Q: The target is a bacterial 5'-deoxynucleotidase: MYHFFAMLSRMKYINRWGLMRNTRSENICEHSLEVALVAHALATIGNQKFGKAYNPERAAMLAVLHDASEIITGDMPTPVKYHSEEIRRAYAEVEDMAVEHLVSMLPEDLRDQYREIMTMSGEEDQTLRPLVKAADKISAVIKCVEERRSGNRDFSQAEQTITQAIRDMGLPEADYFMKEFLPSYGLTIEEQDYTREAGLKFAESSQMVFSKVLQSAQPKRKRRS

The starting design is a 90-residue minibinder: DDDDDDDDDDDDDRFEESLKKQKKLREFIQAFQEKIKAYFEDNDDDDDDDDDDDDGFFGGLKKFVKKNEKELLKILKAMKKVLIELLELS

Predicted structure:
Amino acid sequence: MYHFFAMLSRMKYINRWGLMRNTRSENICEHSLEVALVAHALATIGNQKFGKAYNPERAAMLAVLHDASEIITGDMPTPVKYHSEEIRRAYAEVEDMAVEHLVSMLPEDLRDQYREIMTMSGEEDQTLRPLVKAADKISAVIKCVEERRSGNRDFSQAEQTITQAIRDMGLPEADYFMKEFLPSYGLTIEEQDYTREAGLKFAESSQMVFSKVLQSAQPKRKRRS
Amino acid sequence: DDDDDDDDDDDDDRFEESLKKQKKLREFIQAFQEKIKAYFEDNDDDDDDDDDDDDGFFGGLKKFVKKNEKELLKILKAMKKVLIELLELS
Repeated sequence: MYHFFAMLSRMKYINRWGLMRNTRSENICEHSLEVALVAHALATIGNQKFGKAYNPERAAMLAVLHDASEIITGDMPTPVKYHSEEIRRAYAEVEDMAVEHLVSMLPEDLRDQYREIMTMSGEEDQTLRPLVKAADKISAVIKCVEERRSGNRDFSQAEQTITQAIRDMGLPEADYFMKEFLPSYGLTIEEQDYTREAGLKFAESSQMVFSKVLQSAQPKRKRRS
Repeated sequence: DDDDDDDDDDDDDRFEESLKKQKKLREFIQAFQEKIKAYFEDNDDDDDDDDDDDDGFFGGLKKFVKKNEKELLKILKAMKKVLIELLELS
């Protein structure tokens, strides 16, 4: 009897954003699915619009499992994990052991394949890592947008900071997604169904909020003078 | 089989030890996360943003980690040790 997939199912019990007041909890399982959908989209956009040769299905699979070690370690913010070289190295060692612990719950003939996915060590995976990272950040912005739509302003700074981090990655695929797809996450289902003028007006307002976030990420004219 | 058995006693002991170690792993991270949460709840007003580049929450988080770096390293090393022990039990 092997426990690997039952352990992966426990991703639904690990909540993200534990330091924030959440209108709706987000667990790692639903986060991982969203990152997989976005990673696939980024790879597809790269291929169709920017002349890339990504494997979108591989990007999605890497994203599905990118946070699986958090079943062992729990959710930890990026600034904590990468605070110093010593912490980064110590945390990476814990993650490596957590991956080995999970992989040991597989039959031996399956272990290399799942280790490769979970460590992103396959032939294509170094090229796909930036897309998975961008998709992870985009999922975080989606959470911020959804909380703001629910009237929660506590995510406003996170929204701005993560949006700027996405822009700083310099990935045209991510910039395209942020411009053309992200505004829709602020809409109701009726507005998304292209219901008449109300839907169009709300979509324009969401586009305007995104534009303001991008503008505030530019150097402020603090007016340096 | 029906004899129930010296082997069951050893397996029960390993299982109980495994459960204790798994609980310990969760407690390491949970305790540190609660300390972070308490820090922000106590310092939510006019945090010093003049040196933190407008990152507010993230800047405060970086400051907290800098102040508690030795504790975090100790926790991470203890977690690695417990994970090695869990692999040895399996």

How does it sit?

A: The binder's first helix touches target Leu19, Thr73 and Asp75. Its second runs along the target from Pro77 to His101, making mostly nonpolar contacts. All structures and effects here are computed by comparing predicted interfaces, not measured.

Q: What's L25W+F58W likely to do to binding?

A: Likely diminish it greatly. Binder Trp25 reaches target Ile72, which Leu25 only grazes. But where Phe58 fits against target Pro79, Ala158, Thr161 and Ile162, Trp58 keeps only Pro79. The larger ring may not fit there, though either mutation could be responsible.

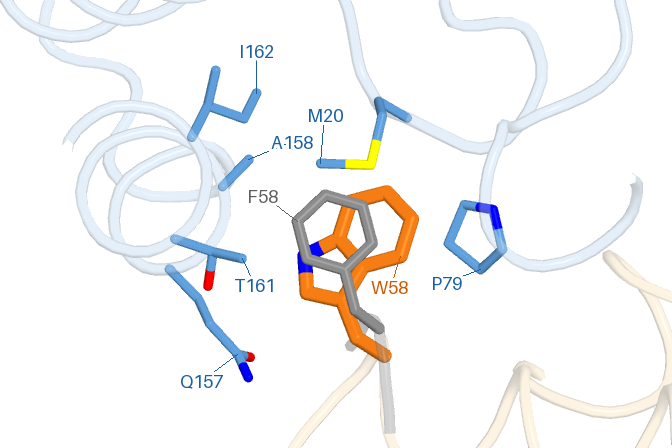
F58W with target Met20, Pro79, Gln157, Ala158, Thr161 and Ile162, showing the old side chain in gray, the new in orange and target residues in blue. Only one of the repeated predictions is pictured each time, with dashes for its possible hydrogen bonds; a bond that most other predictions lack is treated as absent in the text.

Q: Does the L73F+I84T variant hold on to the target more tightly?

A: Seemingly not; its predicted grip stays similar. On the binder's second helix, Phe73 keeps leucine's contacts with target Glu86 and Ile87 and adds Ala90, while the smaller, polar Thr84 nearly lets go of target Met97. A gain and a loss may cancel, or neither may matter much.

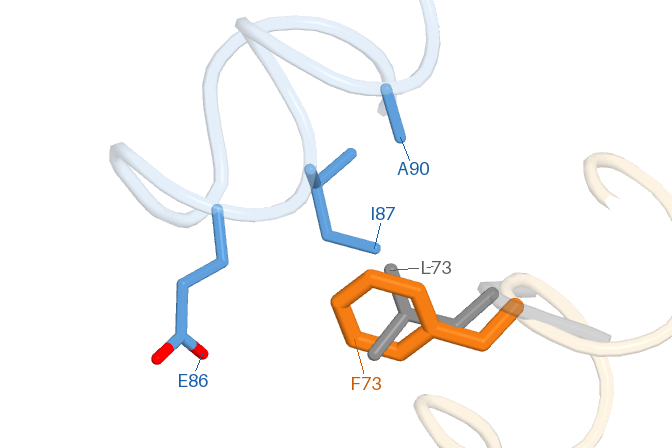
L73F beside target Glu86, Ile87 and Ala90.

Q: Should I prioritize L25I+V65L when choosing which binders to make?

A: Yes; predicted binding rises, and this becomes the incumbent. Binder Ile25 settles against target Ile72, and Leu65 meets target Val80 and His83, as valine does. Both stay hydrophobic and may simply fit more snugly, but their contributions can't be separated.

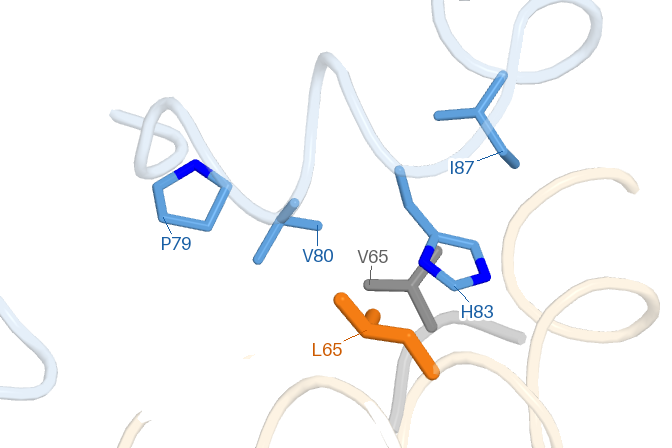
V65L among target Pro79, Val80, His83 and Ile87.

Q: What's Q22V likely to do to binding?

A: Likely enhance it, so it is carried forward. On the binder's first helix, Gln22 only brushes target His101, whereas Val22 rests on Ile72. A compact nonpolar group presumably suits that greasy surface better than an amide. Binder Phe58 also gains a backbone hydrogen bond to target Gln157.

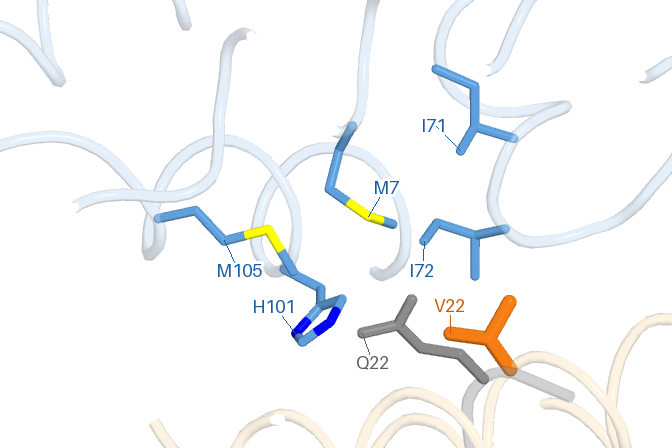
Q22V with target Met7, Ile71, Ile72, His101 and Met105.

Q: Does the L61Q+K62A variant hold on more tightly?

A: Seemingly not; its modelled grip loosens sharply. Binder Leu61 covers target Pro79 and Val80, but Gln61 leaves them for Leu19, and Phe58's bond to target Gln157 disappears. Binder position 62 hardly reaches target His83 either way, so losing the leucine's hydrophobic cover is the likelier cause.

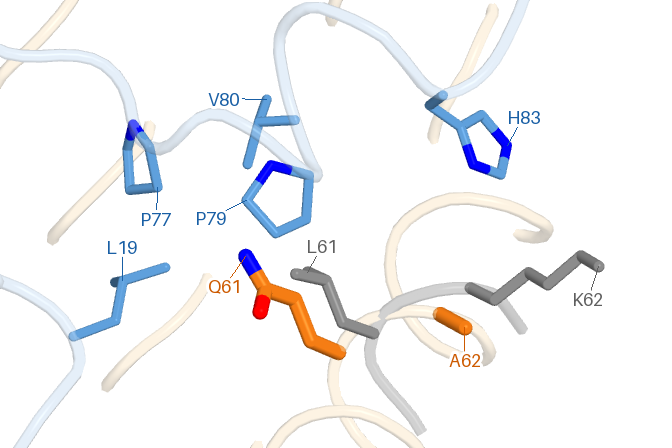
L61Q and K62A near target Leu19, Pro77, Pro79, Val80 and His83.

Q: Should I prioritize L86A?

A: No; predicted binding falls. Near the end of the binder's second helix, Leu86 leans on target His101, and alanine is almost too short to reach it. Neighbouring Leu87 loses that histidine too. Binder Ser18 gains a hydrogen bond to it, which apparently doesn't replace the packing.

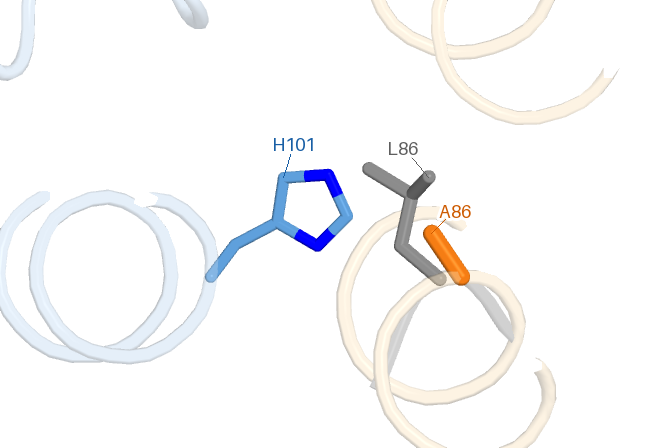
L86A next to target His101.

Q: What's F32A likely to do to binding?

A: Likely diminish it greatly. Binder Phe32 only skims target Val80, and Ala32 has no stable contact, so direct contacts hardly explain the drop. The ring may brace the binder's helices, since binder Phe58 loses its bond to target Gln157 and binder Lys80 slips off target Met97.

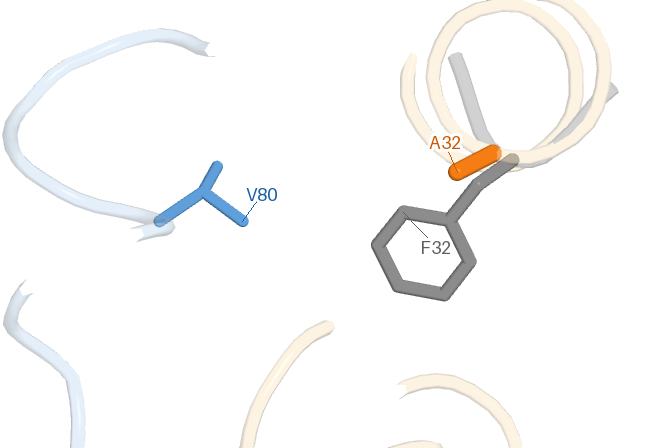
F32A near target Val80.

Q: Does the I36K+L73M variant hold on more tightly?

A: Seemingly not; its predicted grip is far looser, and its placement is too uncertain to read contacts from. In the incumbent, binder Ile36 lies against target Leu19, and binder Leu73 against target Glu86 and Ile87. Position 73 appears to tolerate phenylalanine, so a charge beside Leu19 is the stronger suspect, though unproven.

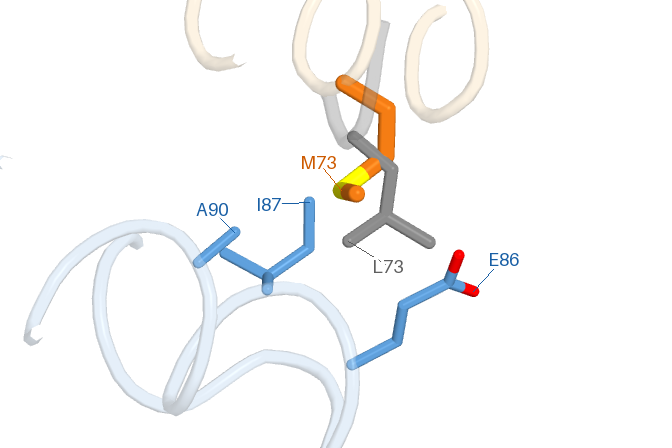
L73M with target Glu86, Ile87 and Ala90.

Q: Should I prioritize D55E?

A: No particular reason; predicted binding is essentially unchanged. In the binder's loop, Asp55 makes only glancing contact with target Gln157, while Glu55 has a backbone hydrogen bond to it. The charge is the same, and a bond from a presumably flexible loop may be worth little.

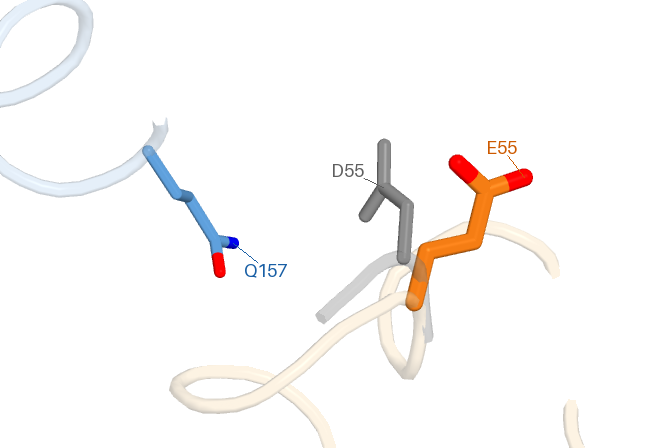
D55E beside target Gln157.

Q: What's V22Q+M79L likely to do to binding?

A: Likely diminish it greatly. Restoring binder Gln22 trades packing on target Ile72 for a hydrogen bond to His101. Binder Met79 spans target Thr73 and Val94, but the shorter leucine reaches only Val94. Undoing the favorable valine probably accounts for some of the loss, and Leu79 may add to it.

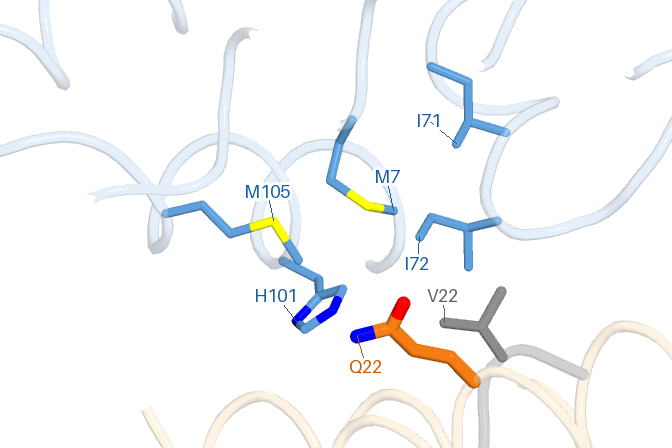
V22Q with target Met7, Ile71, Ile72, His101 and Met105.

Q: Does the I25F+K62S variant hold on more tightly?

A: Seemingly not; its computed grip is much weaker. Unlike Ile25, binder Phe25 finds no lasting contact. Binder Val22 also leaves target Ile72, and Phe15 leaves target His3. Ser62, like lysine, scarcely meets target His83. The ring may displace the first helix, although both variants with an aromatic at 25 carry a second mutation.

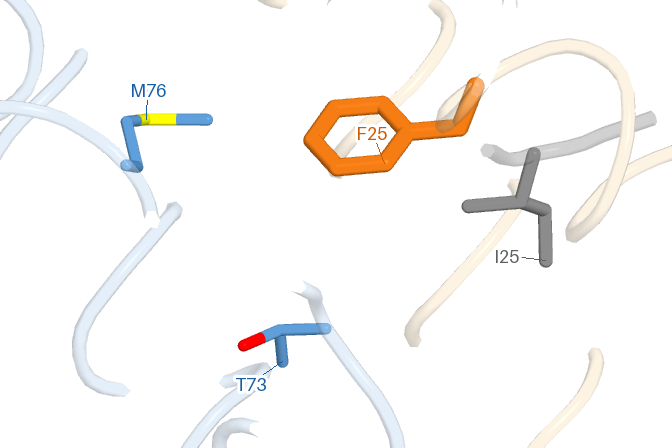
I25F near target Thr73 and Met76, with the old binder laid onto the new pose.

Q: Should I prioritize F15Y+I84V?

A: No particular reason; predicted binding stays about level. Binder Phe15 touches target His3 and Met7, and tyrosine keeps only His3. Binder Val84 still contacts target Met97, as isoleucine does. Both swaps are conservative and seem to preserve enough packing.

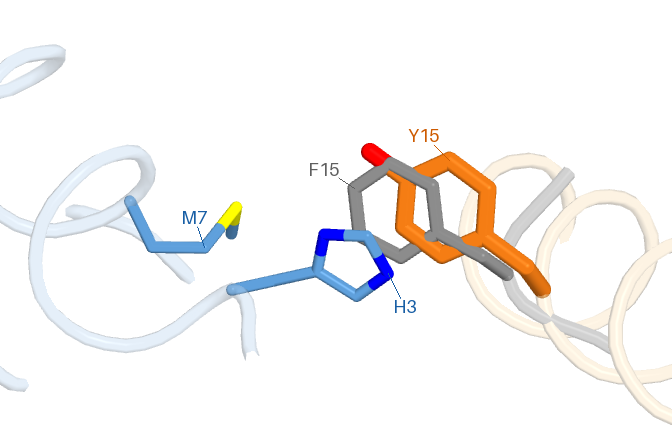
F15Y beside target His3 and Met7.

Q: What's F15R+L87I likely to do to binding?

A: Likely diminish it. Binder Arg15 holds neither target His3 nor Met7, and Val22 comes off target Ile72. Binder Ile87 keeps target Met97 and His101 but loses leucine's contact with Glu100. A flexible, charged chain may be a poor substitute for the ring, though either mutation could contribute.

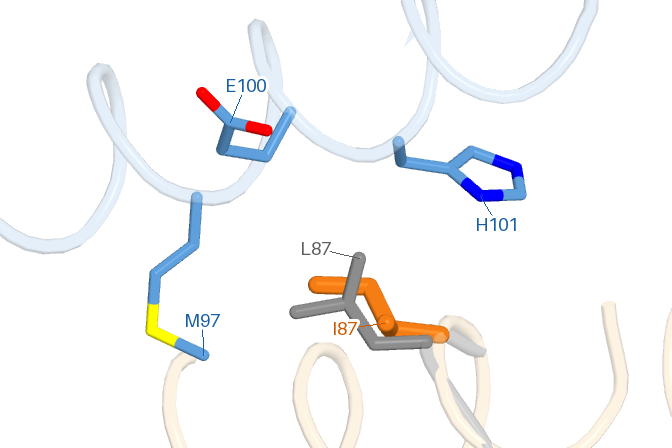
L87I with target Met97, Glu100 and His101.

Q: Does the F15Y+D55S variant hold on more tightly?

A: Seemingly not; its predicted grip stays similar. Binder Tyr15 again keeps target His3 and gives up Met7, and Ser55 is as marginal to target Gln157 as aspartate. This suggests that either ring serves at 15 and that the charge at 55 matters little.

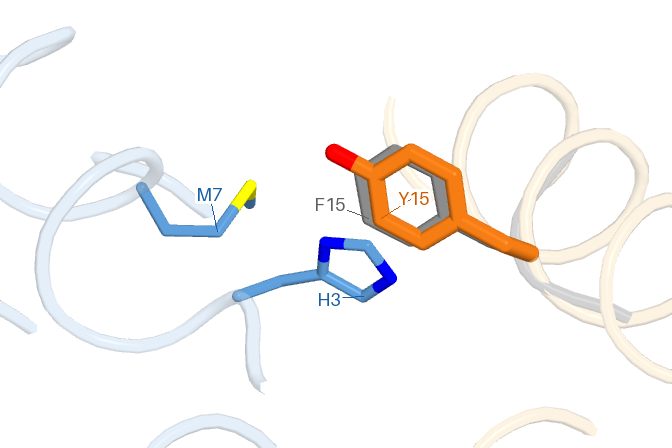
F15Y with target His3 and Met7.

Q: Should I prioritize R26Q+I29Y?

A: Yes; predicted binding rises, making this the incumbent. Binder Gln26 keeps arginine's hydrogen bond to the backbone of target Ile71 without putting a positive charge near target Arg10. Binder Tyr29 extends isoleucine's contact with target Met76 to Pro77, and aromatic rings often sit well on proline. Less repulsion, broader packing or both could explain the gain.

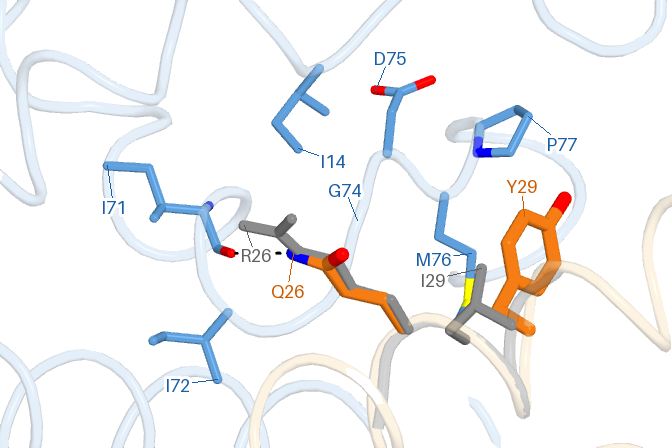
R26Q and I29Y with target Ile14, Ile71, Ile72, Gly74, Asp75, Met76 and Pro77.

Q: What's L72F+L86I likely to do to binding?

A: Likely diminish it greatly. Binder Phe72 adds target Met76 and Tyr91 to leucine's Val80 and Ile87, and Ile86 still meets target His101. Yet binder Tyr29 shifts off target Pro77, Leu61 off Leu19, and Leu76 off Ile87. The ring may crowd its neighbours, though a cost from Ile86 can't be excluded.

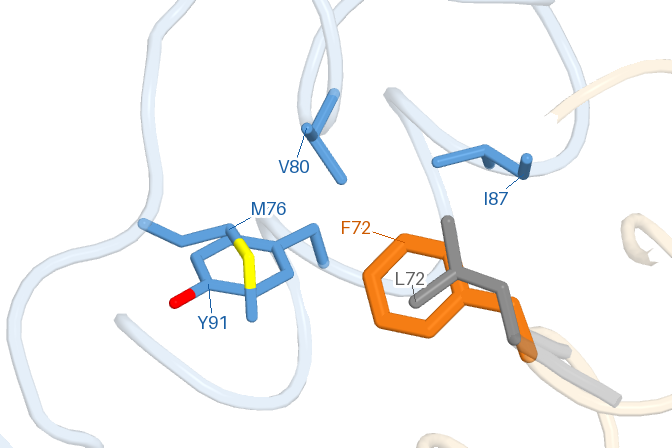
L72F among target Met76, Val80, Ile87 and Tyr91.

Q: Which design comes out best overall?

A: The one carrying Q22V+L25I+R26Q+I29Y+V65L. It is predicted to bind far better than the start, with a confidently modelled interface.

Its sequence is: DDDDDDDDDDDDDRFEESLKKVKKIQEFYQAFQEKIKAYFEDNDDDDDDDDDDDDGFFGGLKKFLKKNEKELLKILKAMKKVLIELLELS

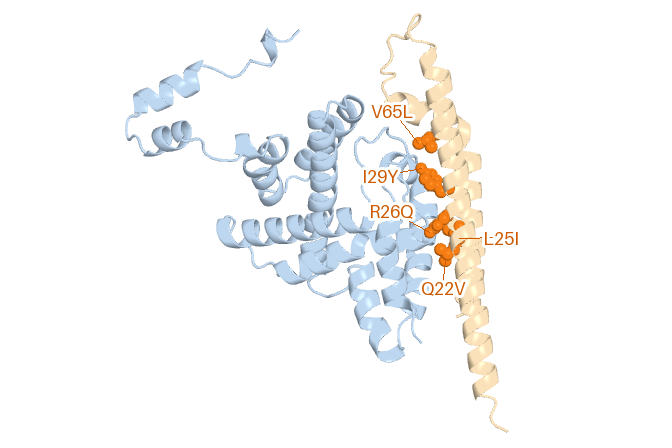
The whole final complex, with the target pale blue, the binder pale orange and side chains that differ from the start as orange spheres.

Q: What does this target want from a binder?

A: The predictions favor closely fitted hydrophobic side chains along both helices. On the first, that means compact Val22 and Ile25 against target Ile72, an aromatic at 15 by target His3, Ile36 on target Leu19, and Phe32 as a possible brace. Neutral Gln26 and Tyr29 are favored as a pair, facing the target's Ile71 backbone, Met76 and Pro77.

On the second helix, they favor Phe58, Leu61 and Leu65 over the patch around target Pro79 and Val80, Leu72 by target Ile87, Met79 on target Val94, and Leu86 and Leu87 at target His101. Binder positions 55 and 84 look more forgiving.

They argue against trimming Phe32 or Leu86 to alanine. Less certainly, because these mutations come in pairs, they disfavor rings at 25 and 72, tryptophan at 58, charges at 15 and 36, and glutamine at 61. An added contact or hydrogen bond seems to offer little when it costs the packing already there.